The starting design is a 90-residue helical minibinder that rests its second and fourth helices on the target, a dATP/dGTP diphosphohydrolase N-terminal domain-containing protein from Gammaproteobacteria.

Target: MTKLTGWQLIANERKRQIKEEGWSLSHDDQHGAGVLASAALCYRDASGPDSVMPHNWPWDATWWKPKSRERNLERAGALYQAAAEVAERAQEYRVRDDLREHVASCANLLDSILEIEAN

Starting binder: MSDEEKRKIKEKMVEEMKKRGVPVDDEMIESLGKMLDLIESLIVASGLSEEEILELAREAAKEFAKSSENLSVDSLILIFAEKIGEKKEQ

Predicted structure:
């Protein structure tokens, strides 16, 4: 049975955020690239569902909902993606490119975790 | 992947976007190149032929063009990545 790639998993989570949580372009712009990137970092560092809410979490504590390491990385990648899109609309191309690299890093981390679990 | 293979993918996406009225400027073309570098390992690991990859690139650009609100290269690349994964499963 073929497992999904890290990029596919991030794509699925980005679609879920837009469809189920109503994350529009204007909603993302309201938060800004910095806030979205801070939330992404918090999930990227979250090891599992029992992860303590970090001090730098930018939103209300009720929105801190860590899951498995894999799910947390999917959320992180999707949040970095949203942040990159905000930076692009703001014509902050260096920031955008840095955020795109963070998305790729999340995808690579997901691939590594899936490889370990398969073995 | 060779630079020529990446160029063909980029050209296929740009051609399809232009056919469908998506404005394509030099910044978008440059971004596509950089993003293809970021997903290169996904494309190689897929095991798909060049012809299959180019058709998926065209299909991704076609689907991307249907969105009136999100013309970000990031969205196009995620659509492409999703199609690669779906094709591999078939």
């Amino acid at each position: 049975m073929t497992k999904l790639t890290g990029w596919q998993l991030i794509a699925n989570e980005r679609k879920r955020q837009i469809k189920e949580e109503g994350w529009s372009l204007s909603h993302d712009d309201q938060h800004g690239a910095g806030v979205l990137a801070s939330a992404a970092l918090c999930y990227r560092d979250a090891s599992g569902p029992d992860s303590v809410m970090p001090h730098n979490w930018p939103w209300d504590a009720t929105w801190w909902k860590p899951k498995s390491r894999e799910r947390n990385l999917e959320r992180a990648g999707a949040l970095y993606q949203a942040a990159a899109e905000v930076a692009e609309r703001a014509q902050e191309y260096r920031v955008r490119d840095d955020l795109r690299e963070h998305v790729a890093s999340c995808a690579n981390l997901l691939d590594s975790i899936l490889e370990i679990e398969a073995n | 992947m060779s630079d020529e293979e990446k160029r063909k993918i980029k050209e296929k996406m740009v051609e399809e976007m232009k056919k469908r009225g998506v404005p394509v400027d030099d910044e978008m073309i440059e971004s596509l190149g950089k993003m293809l570098d970021l997903i290169e390992s996904l494309i190689v690991a897929s095991g798909l032929s060049e012809e299959e990859i180019l058709e998926l690139a065209r299909e991704a650009a076609k689907e991307f063009a249907k969105s009136s609100e999100n013309l970000s290269v990031d969205s196009l690349i995620l659509i492409f990545a999703e199609k690669i994964g779906e094709k591999k499963e078939q």

The binder's second helix lies along target Arg96, Arg100 and Ala104 and reaches Trp7. Its fourth meets target Trp7, Ala11, Lys15 and Gln81. All structures and outcomes here are model predictions, so experiments might show something different. Each mutant carries replacements in the binder and is compared with the reference, the best design up to that point.

Q: Binder Ala81, in the fourth helix, grazes target Trp7 and Gln8. Does Ala81 to Pro do anything to binding?

A: Yes, it is predicted to weaken it greatly, leaving no reliable pose. Proline lacks the backbone hydrogen a helix needs and probably distorts this one.

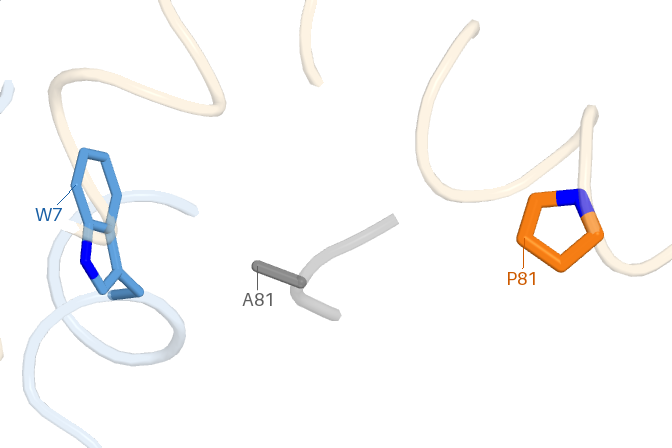
Ala81 to Pro, overlaid on the reference pose near target Trp7, with the old side chain gray, the new one orange and target residues blue. These views use one predicted model apiece and draw its polar contacts as dashes; only those that persist from model to model count as bonds in the text.

Q: Binder Glu69, in a loop, brushes target Leu25. Is the effect of Glu69 to Ile on affinity positive, negative or null?

A: Strongly negative in the prediction, with the binder's placement uncertain. So light a contact does not explain this; the loop may suit a branched, oily residue poorly.

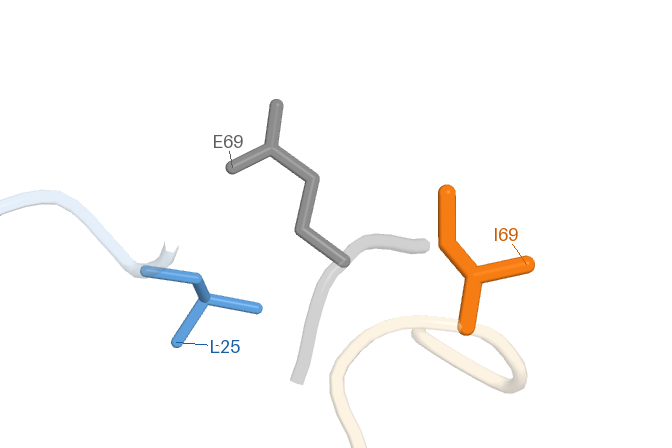
Glu69 to Ile, overlaid on the reference pose beside target Leu25.

Q: Ser75, in the binder's fourth helix, hydrogen-bonds to target Glu85. Is binding impaired by Ser75 to Arg?

A: Not at all; predicted binding is enhanced, and this mutant becomes the reference. Arginine only skims target Gln81 and Glu85, so the gain may come from positive charge near an acidic patch.

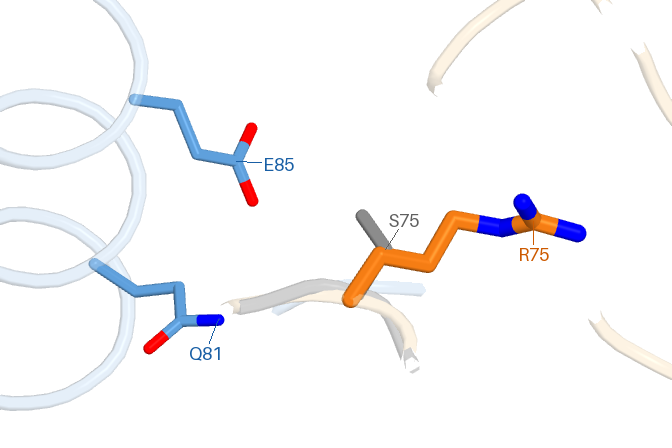
Ser75 to Arg, with target Gln81 and Glu85.

Q: Binder Glu27 rests on target Tyr93 and forms a salt bridge with Arg96. Binder Leu38 sits against target Arg100 and Ala104, Leu78 against target Trp7, Ala11, Arg14 and Gln81, and Glu89 against target Thr2. Do Glu27 to Asp, Leu38 to Phe, Leu78 to Met and Glu89 to Gln together enhance affinity, reduce it or leave it alone?

A: They sharply reduce predicted affinity, and no convincing complex emerges. A shorter acid or altered packing could be responsible, but the four cannot be separated.

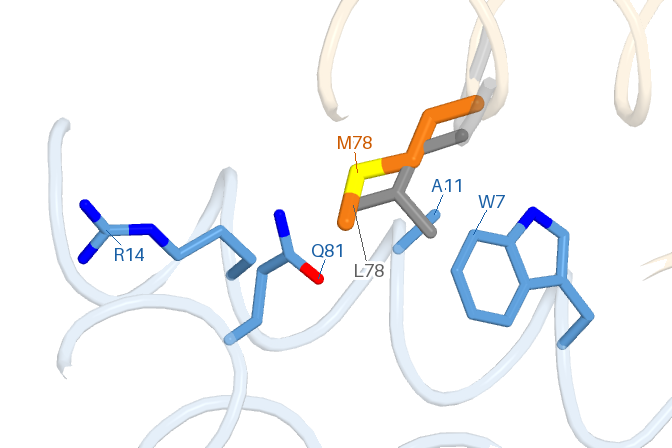
Leu78 to Met, with target Trp7, Ala11, Arg14 and Gln81.

Q: True or false: Glu27 to Ala alone, removing the second-helix side chain that meets target Tyr93 and Arg96, would favor binding.

A: False; it is predicted to disfavor binding heavily. Alanine keeps no lasting contact, suggesting that the salt bridge and packing outweigh any repulsion from nearby target Glu88.

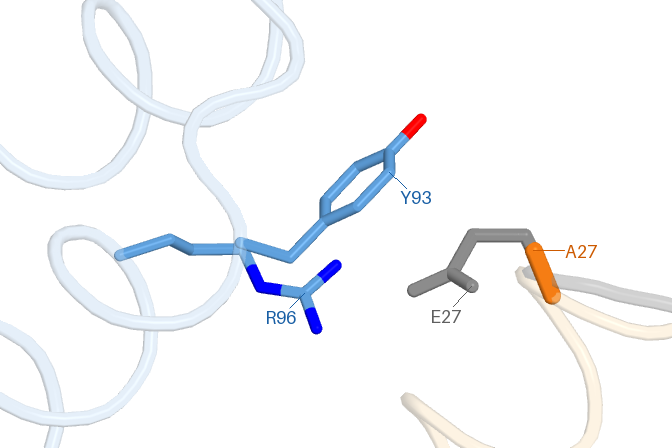
Glu27 to Ala, with target Tyr93 and Arg96.

Q: Met35, in the binder's second helix, lies against target Arg100. Does Met35 to Ile affect binding?

A: Yes, modelled binding is much weaker, without a dependable pose. Flexible methionine may follow the arginine's long side chain in a way that shorter, branched isoleucine cannot.

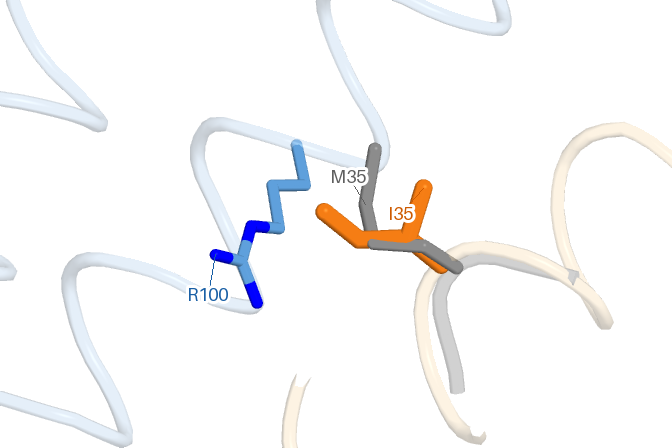
Met35 to Ile, with target Arg100.

Q: Glu82, in the binder's fourth helix, makes a salt bridge with target Lys15. Is the effect of Glu82 to Ile positive, negative or null?

A: About null, as computed, so Glu82 stays. Isoleucine packs against target Ala11, perhaps offsetting the lost bridge, while binder Asp74 stops packing against target Arg100.

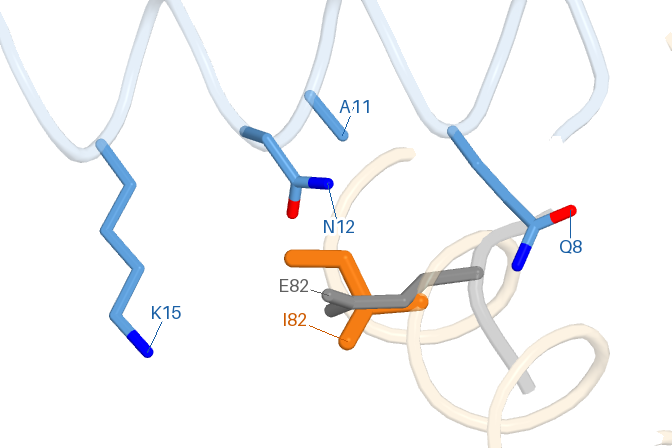
Glu82 to Ile, with target Gln8, Ala11, Asn12 and Lys15.

Q: Leu78, also in the fourth helix, nestles among target Trp7, Ala11, Arg14 and Gln81. Does Leu78 to Phe impair binding?

A: No, the prediction improves, and Phe78 joins the reference. The ring trades target Arg14 for Ile10 and probably fills this largely hydrophobic patch better. Binder Asp74 now hydrogen-bonds to target Gln81 through its side chain instead of its backbone, and binder Asn70 and Asp74 lose contacts with target Glu85.

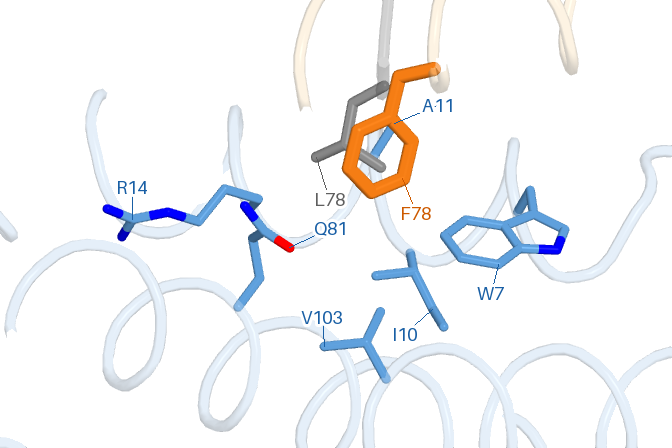
Leu78 to Phe, with target Trp7, Ile10, Ala11, Arg14, Gln81 and Val103.

Q: Besides bonding to target Gln81, binder Asp74 pairs with target Arg100 and lies near Glu88. Is Asp74 to Asn affinity-enhancing, affinity-reducing or affinity-neutral?

A: Severely affinity-reducing in the model, which cannot place the binder with confidence. Asparagine has a similar shape but no charge, so the salt bridge is the likely loss.

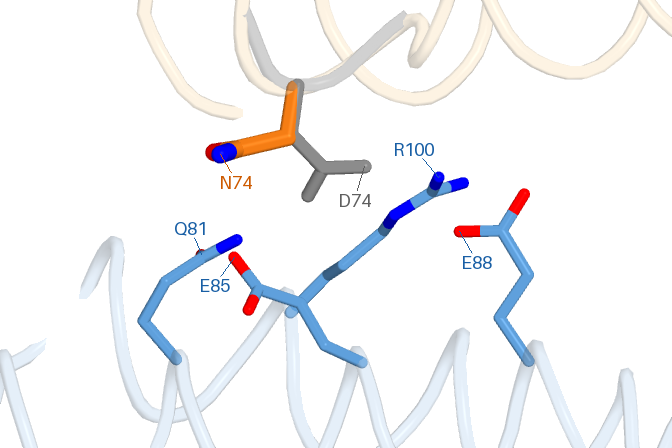
Asp74 to Asn, overlaid on the reference pose with target Gln81, Glu85, Glu88 and Arg100.

Q: Binder Glu27 pairs with target Arg96, Phe78 occupies the patch by target Trp7, Glu82 now leans on target Gln8, and Glu89 grazes target Lys3. True or false: combining Glu27 to Gln, Phe78 to Leu, Glu82 to Val and Glu89 to Ser would favor binding.

A: False; predicted binding falls steeply and the pose becomes unreliable. Neutralizing Glu27 and giving up the ring are plausible causes, though neither is isolated here.

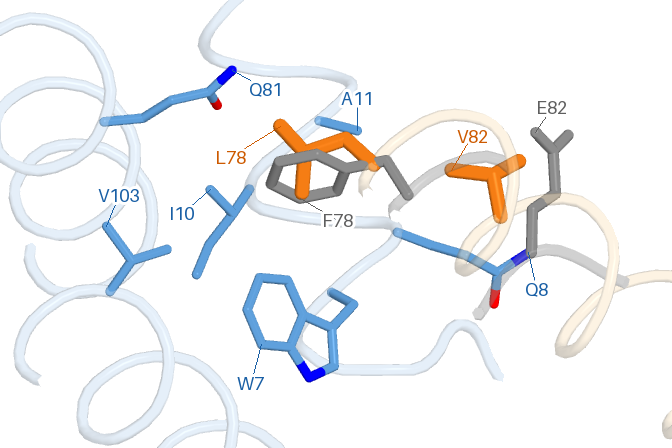
Phe78 to Leu and Glu82 to Val, with target Trp7, Gln8, Ile10, Ala11 and Gln81.

Q: Leu42, in the binder's second helix, contacts target Thr5. Does Leu42 to Gln do anything to binding?

A: Not really; it is predicted to be neutral, and Leu42 is kept. Glutamine lies against target Trp7 instead, suggesting that this spot accepts a polar residue of similar size.

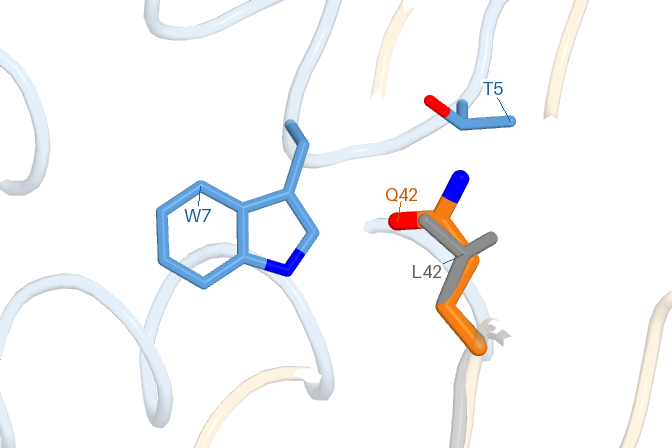
Leu42 to Gln, with target Thr5 and Trp7.

Q: Ala45, further along that helix, has no regular contact with the target. Is Ala45 to Lys positive, negative or null for affinity?

A: Positive, according to the model, and Lys45 is carried forward. It just reaches target Glu115, probably adding an attraction between opposite charges.

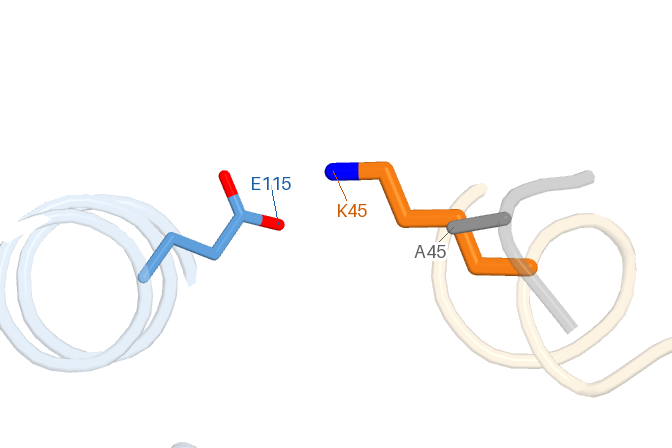
Ala45 to Lys, with target Glu115.

Q: Binder Lys34, in the second helix, forms a salt bridge with target Asp97, while binder Lys12, Glu40 and Ser68 make no sustained contact. Is binding impaired by Lys12 to Ala, Lys34 to Ile, Glu40 to Lys and Ser68 to Lys together?

A: No, computed binding is enhanced, and all four enter the reference. Ile34 merely brushes target Asp97 and the others stay clear. The contacts do not explain the gain, and no single replacement can be credited.

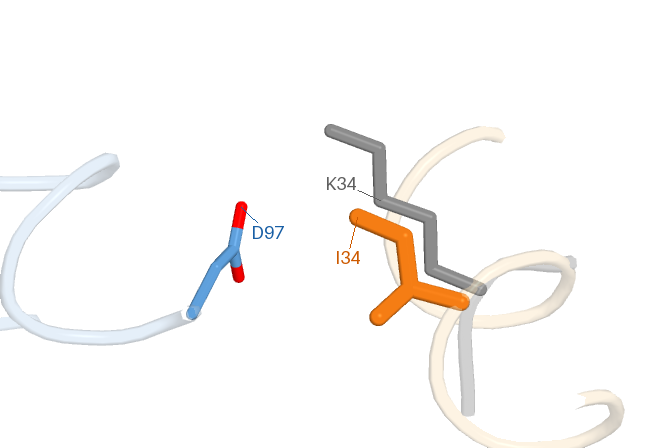
Lys34 to Ile, with target Asp97.

Q: Binder Phe78 presses against target Trp7, Ile10, Ala11 and Gln81. Is Phe78 to Glu affinity-enhancing, affinity-reducing or affinity-neutral?

A: Strongly affinity-reducing, the model predicts, with no trustworthy pose. Burying a charge where leucine and phenylalanine both fit is probably costly.

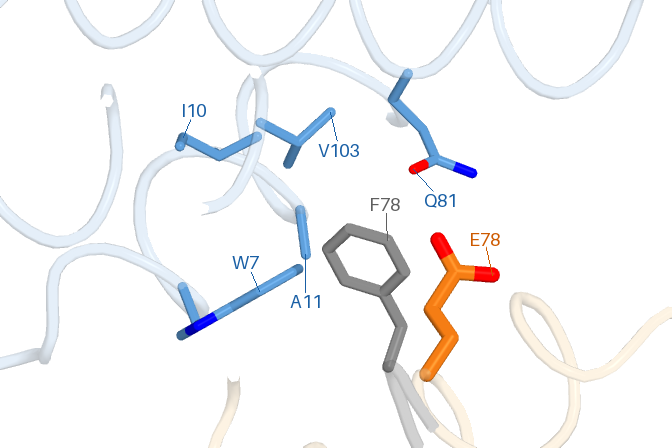
Phe78 to Glu, with target Trp7, Ile10, Ala11, Gln81 and Val103.

Q: Glu86, in the binder's fourth helix, lightly touches target Gln8. True or false: Glu86 to Phe would favor binding.

A: False; it is expected to disfavor binding greatly, and the docking becomes uncertain. The faint original contact offers little explanation, though a bulky ring may suit this polar edge poorly.

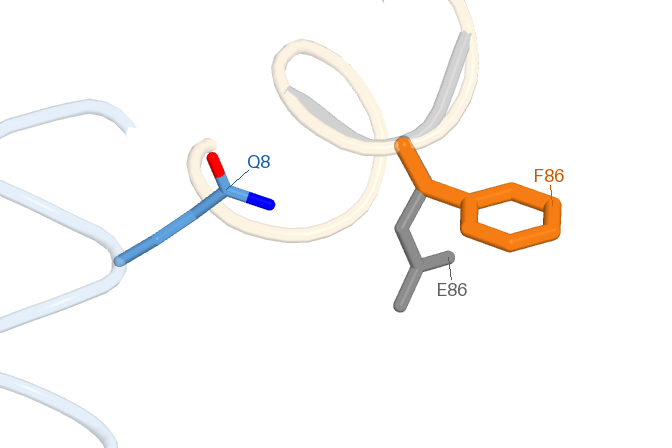
Glu86 to Phe, overlaid on the reference pose beside target Gln8.

Q: Binder Ile34 skims target Asp97. Does Ile34 to Glu change binding?

A: Yes, it weakens predicted binding. Glutamate makes no steady contact and is probably repelled by the aspartate, a problem neither lysine nor isoleucine has.

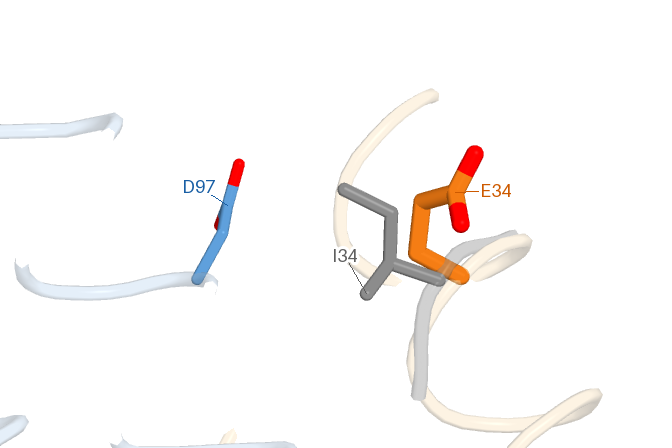
Ile34 to Glu, with target Asp97.

Q: Binder Glu82 now rests on target Ala11 and pairs with Lys15. Is Glu82 to Lys positive, negative or null?

A: Very negative in the prediction, with no clear pose. Since uncharged isoleucine was tolerated earlier, repulsion from target Lys15 is a likelier cause than the missing bridge alone.

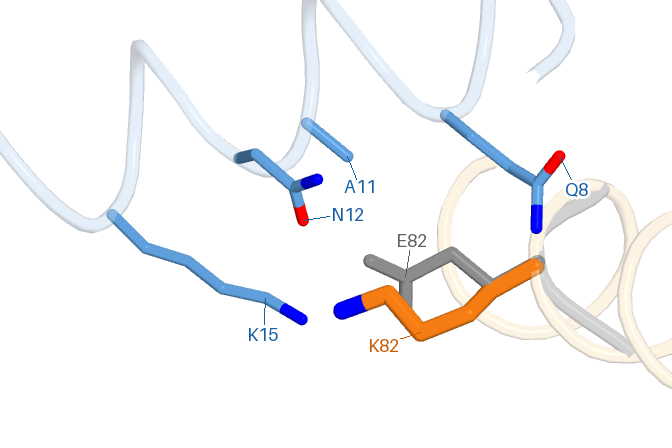
Glu82 to Lys, overlaid on the reference pose with target Gln8, Ala11, Asn12 and Lys15.

Q: Binder Ile34 grazes target Asp97, binder loop residue Ser72 grazes target Glu88, and binder Met35 and Asp74 both engage target Arg100. Do Ile34 to Val, Met35 to Gly, Ser72 to Asp and Asp74 to Gly together impair binding?

A: Yes, predicted binding is badly impaired and no credible pose remains. Two partners of target Arg100 vanish, glycines may loosen both helices, and an acid is placed near target Glu88, but their shares are unknown.

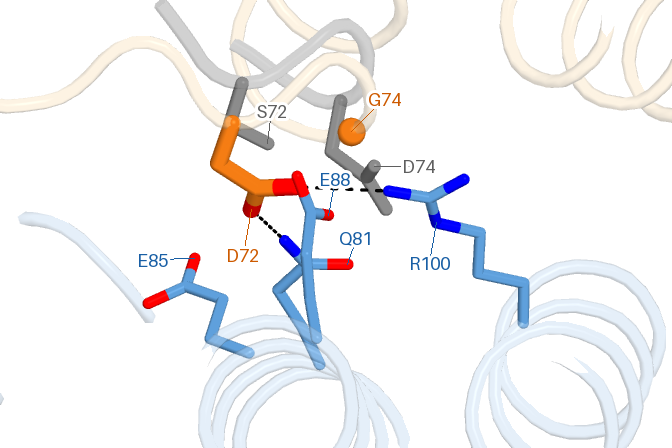
Ser72 to Asp and Asp74 to Gly, with target Gln81, Glu85, Glu88 and Arg100.

The best design overall carries Ser75 to Arg, Leu78 to Phe, Ala45 to Lys, and the joint set of Lys12 to Ala, Lys34 to Ile, Glu40 to Lys and Ser68 to Lys. It is predicted to bind far better than the start, with a confidently modelled interface in which binder Lys45 forms a salt bridge with target Glu115.

Final binder: MSDEEKRKIKEAMVEEMKKRGVPVDDEMIESLGIMLDLIKSLIVKSGLSEEEILELAREAAKEFAKSKENLSVDRLIFIFAEKIGEKKEQ

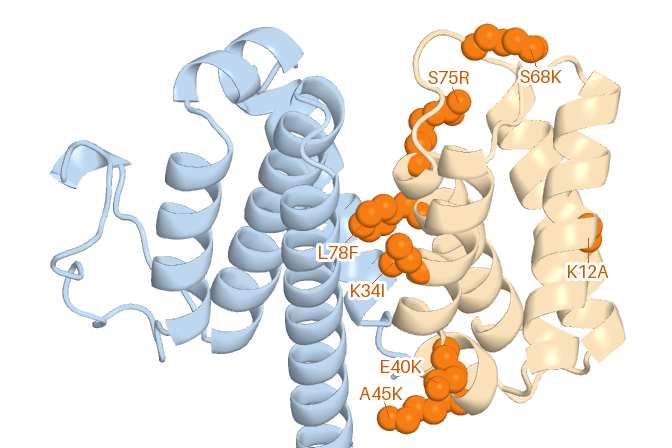
The final complex, with the target pale blue, the binder pale orange and side chains that differ from the start as orange spheres.

The predictions favor a binder that meets target Arg96 and Arg100 with acids, Glu27 and Asp74, and lays flexible Met35 along Arg100. They favor aromatic Phe78 against target Trp7, Ile10 and Ala11, and positive side chains at binder positions 45 and 75, near target glutamates. The favored interface also retains binder Ser31, hydrogen-bonded to both target arginines, and the hydrophobic packing of binder Leu38 and Ile39, though none was tested alone. Binder position 42 accepts leucine or glutamine, and position 82 glutamate or isoleucine.

The predictions argue against neutralizing binder Glu27 or Asp74, putting an acid at position 78, or facing target Asp97 or Lys15 with a like charge. They also disfavor proline at binder position 81, isoleucine at 35 or 69, and phenylalanine at 86.